# Mutating a minibinder against a Haliotis Ly6/PLAUR protein

The target is the Ly6/PLAUR domain-containing protein 6-like from Haliotis.

Target sequence: MYACLNEEWMAAVLMCVLVYSTQVFSKDLVVQADAQMTEDMITCWTCPNMTSNGECNGWAPDIKCPAAQTVCRTVHRFESATGSSVLVNKECVAPSQCSRSHVGCRATDSQSLKECVSCCRTSYCNKEVAVDNKTAMQLSLSVLNIATPPSSLAPSCLLLLMILHYCVT

Starting binder: GEDEGLTEEERRNRRESRARVFERKTEEFAEANGGLSEEEAIAGQIEELKRTSPLKARIFLKYMEAYLQERAARQ

Predicted structure:
């Protein structure tokens, strides 16, 4: 009546194992790629404080970053009401100058202006500017994803693993 | 000034990249104005930028200096 290891349970266990293995394997691949990329210098778009992203990108040299500066940082300040850019800055920075705590948008001292910061770690990654927290996070995935452990085995995968344990013992 | 503390390789990389921007901007201007010579395009850009954007004029001249340094190094 109750078959602990029938085909349906075996398929569910295999899916849970495959999902878990891909999450662990993907983390290991990111760590290995990250180590190789930190030995290879990256190239960022750089510009002095320009008034718009179009101006910045039209004049931005592509700079091979010094070895300690492995992150491209983009700062975008703009009018909250209209979205009109006031300042765009792009530069190579150390990871401590552009990390998860820096990513996002904040009001400035002037309540009419908002400032968004995005950070990325691959060559030429910083062409676009952030306009809200969603875009700041989307542009910064290479910085945000490195430090996030997989915290979500699906509850059904966890339940199935406990059932398997019960059936085996 | 902003290049202080860089290695010679890092300074050369910055000069090369700035020189590429200068070349691209000069080529774009020449094409937009009926296929000017390099010298005509440089002079026209300086005149236009001085009138419209003193900041970009200073940037253009800085990148021209980088271009000239790279050209001299290749000779």
């Amino acid at each position: 009546m109750y078959a602990c290891l029938n085909e349906e349970w075996m398929a569910a266990v295999l899916m849970c194992v495959l999902v878990y293995s891909t999450q662990v394997f993907s983390k290991d691949l990111v760590v290995q790629a990250d180590a190789q990329m930190t030995e290879d210098m990256i190239t960022c778009w750089t510009c002095p404080n320009m008034t718009s992203n179009g101006e910045c990108n039209g004049w931005a040299p592509d700079i091979k970053c010094p070895a300690a500066q492995t992150v491209c940082r983009t700062v975008h300040r703009f009018e909250s009401a209209t979205g009109s850019s006031v300042l765009v800055n792009k530069e190579c920075v150390a990871p401590s100058q552009c990390s998860r705590s820096h990513v996002g948008c904040r009001a400035t001292d002037s309540q009419s202006l908002k400032e968004c910061v995005s950070c990325c770690r691959t060559s030429y990654c910083n062409k676009e500017v952030a306009v809200d927290n969603k875009t700041a996070m989307q542009l910064s995935l290479s910085v945000l994803n490195i430090a996030t452990p997989p915290s979500s085995l699906a509850p059904s995968c966890l339940l199935l693993l406990m059932i398997l344990h019960y059936c085996v013992t | 000034g902003e290049d202080e503390g860089l290695t010679e390789e890092e300074r050369r990389n910055r000069r090369e990249s700035r020189a590429r921007v200068f070349e691209r901007k000069t080529e774009e201007f020449a094409e937009a104005n009926g296929g000017l010579s390099e010298e005509e395009a440089i002079a026209g850009q300086i005149e236009e930028l001085k009138r419209t954007s003193p900041l970009k004029a200073r940037i253009f001249l800085k990148y021209m200096e980088a271009y000239l340094q790279e050209r001299a190094a290749r000779q």

All structures here are computed models, so every effect on binding is a prediction and not a measurement.

## Round 1: K56L

Binder K56, in helix 3, lies against target E55 and W59 and forms a salt bridge with E55. Replacing it with leucine is predicted to boost binding greatly.

L56 touches both residues without the salt bridge. A nonpolar side chain beside the tryptophan ring is probably worth more than the charge pair. K56L enters the running best.

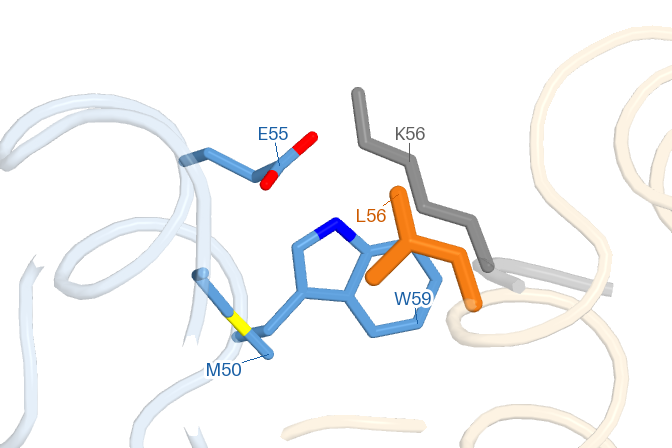
Binder K56L near target M50, E55 and W59, with the old side chain gray, the new one orange and target residues blue. Only one of the repeated predictions is pictured each time, with dashes for its possible hydrogen bonds; some don't hold up in repeat predictions, and the text doesn't count them.

## Round 2: L6G, E10Q, R20H

Binder L6, in a loop, and E10, in helix 1, both touch target P66, while binder R20 forms a salt bridge with target D62. Mutating all three is computed to be highly unfavorable.

No reliable bound arrangement emerges. Glycine offers no side chain for packing, and histidine is shorter than arginine and usually neutral, but the individual effects cannot be separated. The mutations are dropped.

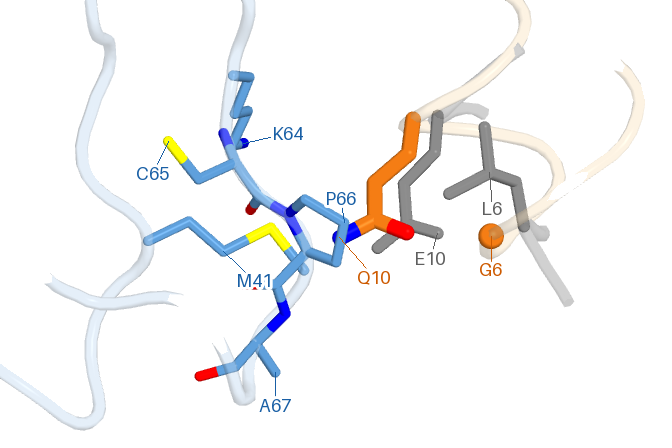
E10Q and L6G, overlaid on the earlier pose, near target M41, K64, C65, P66 and A67.

## Round 3: E10R, N13F, L55I

Binder E10 rests on target P66, binder N13 touches target K64 and hydrogen-bonds to its backbone, and binder L55 grazes target N49. With these mutations, predicted affinity decreases sharply.

The model cannot place the binder with confidence. Phenylalanine cannot make asparagine's side-chain hydrogen bond, though the charge reversal at 10 or the branching at 55 could also contribute. None is kept.

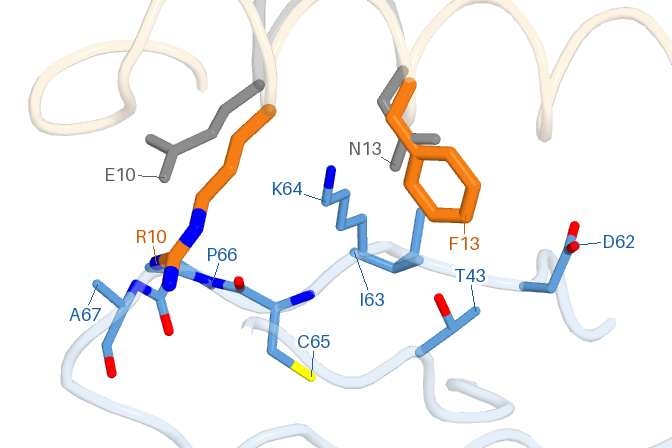
N13F and E10R, superimposed on the earlier pose, near target T43 and D62 through A67.

## Round 4: Y63F

In the running best, Y63 of helix 3 sits against target P61. Removing its hydroxyl is predicted to be very harmful.

The binding mode becomes uncertain, and Y63 stays for now. The contacts do not explain this, since phenylalanine retains the ring.

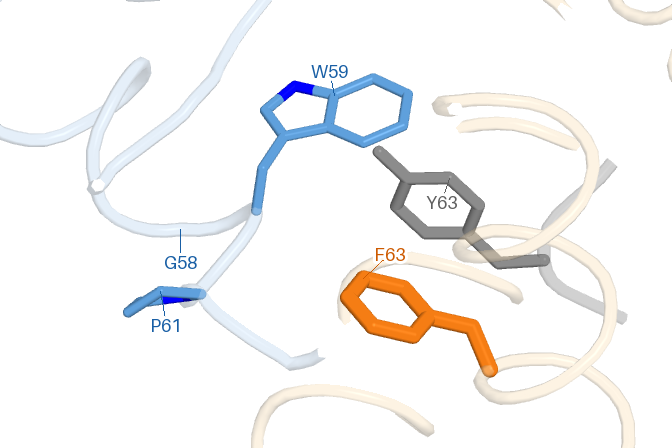
Y63F with target G58, W59 and P61.

## Round 5: N13E

Binder N13, which touches target K64 and hydrogen-bonds to its backbone, becomes glutamate. The predicted effect is strongly negative.

E13 forms a salt bridge with K64 but loses the backbone bond. An exposed charge pair may be poor compensation, since water competes for both partners. N13 is retained.

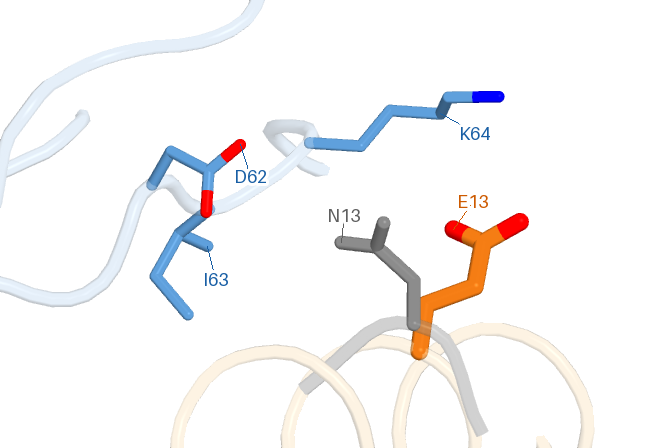
N13E beside target D62, I63 and K64.

## Round 6: A57Y

Binder A57, in helix 3, has no lasting contact with the target. Tyrosine here is predicted to diminish binding severely.

No dependable complex is found, and alanine stays. The large ring may disturb the binder's own helix packing, although the contacts offer no evidence.

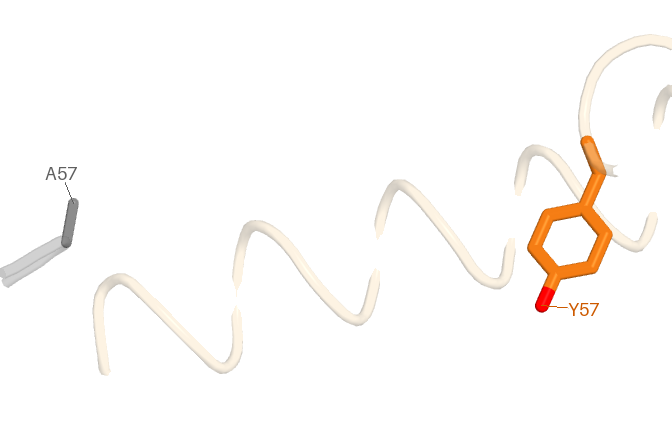
A57Y laid onto the earlier pose, with no target residue close enough to draw.

## Round 7: R24S

Binder R24 reaches from helix 1 to hydrogen-bond with the backbone of target G58. With serine in its place, predicted affinity decreases steeply.

The binder's position is no longer well defined. Serine is probably too short to span the gap, so arginine remains.

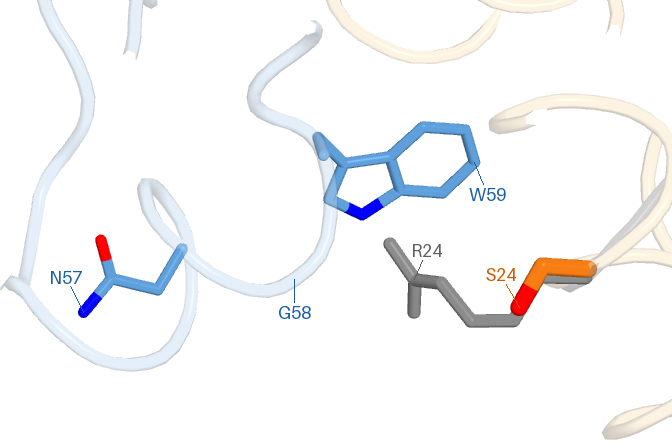
R24S, overlaid on the earlier pose, near target N57, G58 and W59.

## Round 8: R14M, V21F, F60I

Binder R14 contacts target I63, binder V21 lies against target W59 and P61, and binder F60 also meets W59. This combination is computed to be very unfavorable.

The model gives no trustworthy placement, and the set is discarded. Phenylalanine may crowd the space that valine fills, but that mutation is not tested alone.

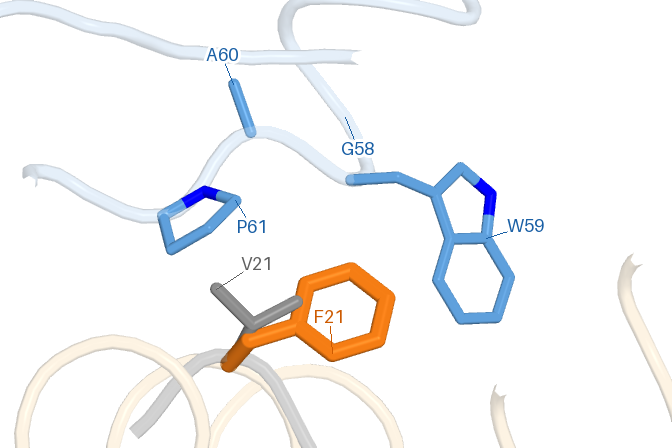
V21F, superimposed on the earlier pose, near target G58, W59, A60 and P61.

## Round 9: E9D, R14V, F60I

Binder E9 makes no steady target contact, while R14 touches target I63 and F60 touches target W59. The mutations are predicted to be harmful.

D9 stays off the interface, and V14 and I60 keep their predecessors' partners, but binder K25 loses its hydrogen bond to the target G58 backbone. The smaller side chains may let the binder shift. The running best is unchanged.

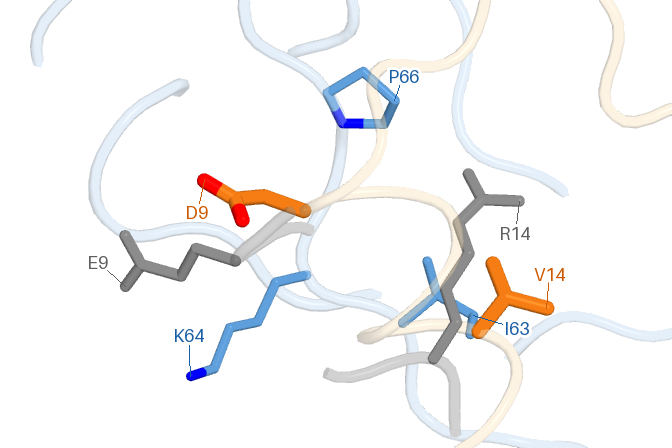
R14V and E9D with target I63, K64 and P66.

## Round 10: E27R

Binder E27, in helix 1, has no regular partner on the target. Reversing its charge is predicted to be harmless, with no clear gain.

R27 also stays clear of the target, which likely explains the indifference. The mutation is not carried forward.

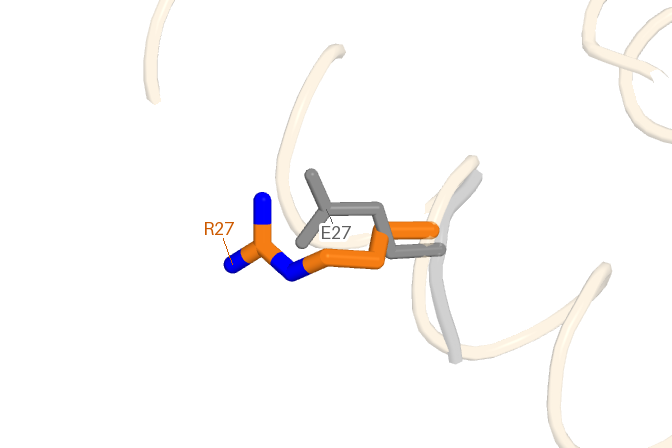
E27R, with no target residue near enough to show.

## Round 11: R18Y, Q45K, Y63F

Binder R18 and Y63 both touch target P61, while Q45, in helix 2, has no steady target contact. With all three mutated, predicted affinity increases.

Y18 covers target P61 and I63, K45 reaches target W59, and F63 remains on P61, although binder N13 stops packing against target K64. Aromatic rings suit proline, and lysine's hydrocarbon stem can lie along tryptophan, so added nonpolar contact may explain the gain. No single mutation can be credited, and Y63F, unfavorable alone, appears to depend on its context. All three join K56L in the running best.

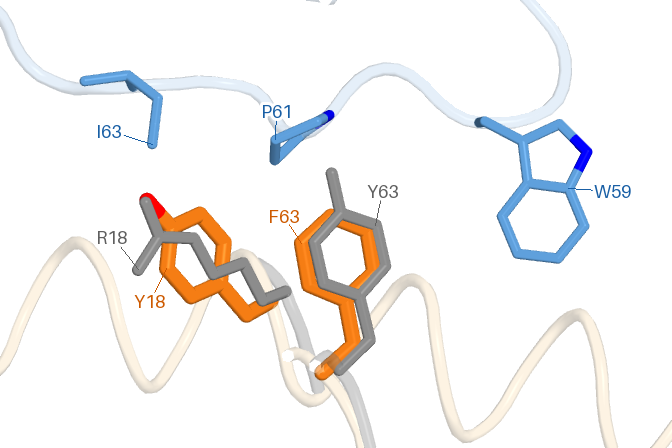
Y63F and R18Y with target W59, P61 and I63.

## Round 12: R24H, L49A, L56V

Binder R24 bonds to the target G58 backbone, binder L49 and L56 contact target W59, and L56 also touches target E55. Shortening all three is predicted to diminish binding greatly.

No convincing docked structure results. Lost reach toward G58 and thinner packing around W59 are both plausible causes. The set is dropped.

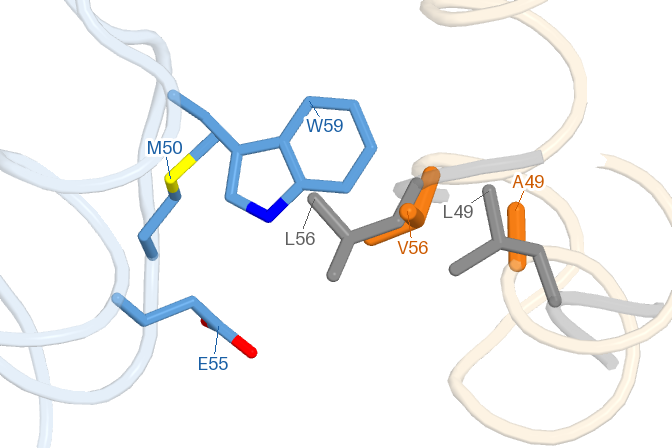
L56V and L49A, laid onto the earlier pose, near target M50, E55 and W59.

## Round 13: S17A, Y18R, M64L

Binder S17 hydrogen-bonds to both the backbone and side chain of target D62. Binder Y18 covers target P61 and I63, and binder M64 has no steady target contact. The predicted effect of mutating them is strongly negative.

A17 touches target I63 but cannot make serine's bonds, R18 contacts only P61, and L64 remains off the interface. Binder K45 also leaves target W59. Polar and nonpolar losses probably add up, and none of the mutations is kept.

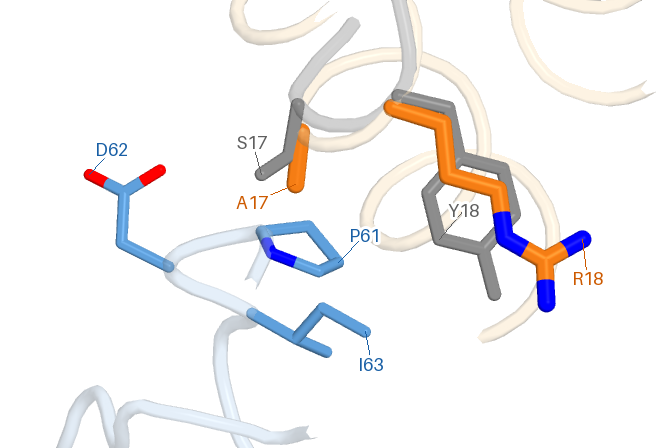
S17A and Y18R beside target P61, D62 and I63.

## Round 14: L49P

Binder L49 leans from helix 2 onto target W59. Proline here is computed to be highly unfavorable.

The modeled pose becomes unreliable, so leucine stays. Proline has less reach and lacks the backbone NH used in helical hydrogen bonding, so both packing and fold may suffer.

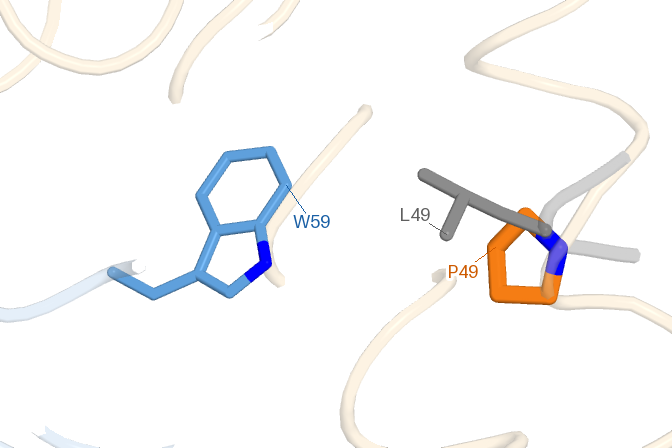
L49P next to target W59.

## Round 15: L56V

Binder L56, which contacts target E55 and W59, now changes to valine on its own. Predicted affinity decreases sharply.

The binder finds no well-supported position, and L56 stays. Being nonpolar is apparently not enough: valine is shorter than both leucine and the original lysine, and less suited to a helix.

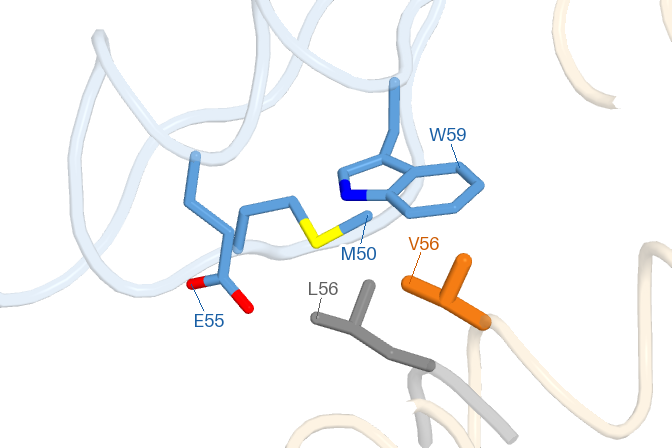
L56V, overlaid on the earlier pose, near target M50, E55 and W59.

## The final design

The overall best comes from round 11 and carries R18Y, Q45K, K56L and Y63F. Its interface is modeled with confidence, and it is predicted to bind far better than the start.

Final binder: GEDEGLTEEERRNRRESYARVFERKTEEFAEANGGLSEEEAIAGKIEELKRTSPLLARIFLKFMEAYLQERAARQ

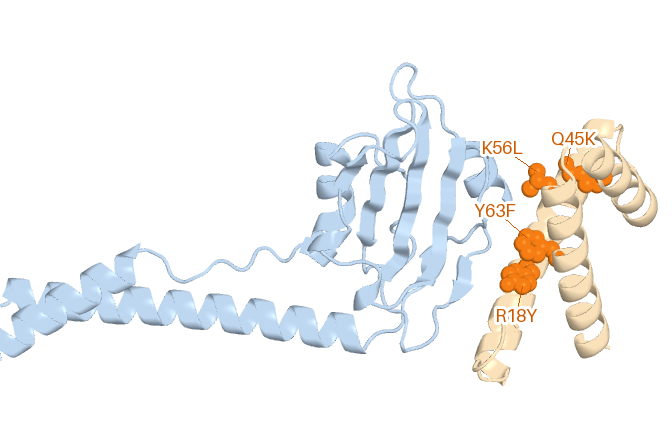
The final complex, with the target pale blue, the binder pale orange and side chains that differ from the start as orange spheres.

## What the target wants

The predictions favor nonpolar packing around target W59, supplied by binder V21, L49, L56, I59 and F60 and the stems of K25 and K45. Leucine at 56 has the clearest support, beating both lysine and valine. Target P61 and I63 appear to suit ring contacts, with binder Y18 on both and F63 on P61, though these mutations help only as tested together with Q45K.

The favored polar contacts come from helix 1. Binder S17 and R20 offer a hydroxyl and a positive charge to target D62, while the long R24 and K25 reach the target G58 backbone.

The predictions argue against shortening binder positions 24 and 56, or introducing proline at 49, tyrosine at 57 or glutamate at 13. They also warn against assuming that a new salt bridge helps, or that a mutation behaves the same alone and in combination.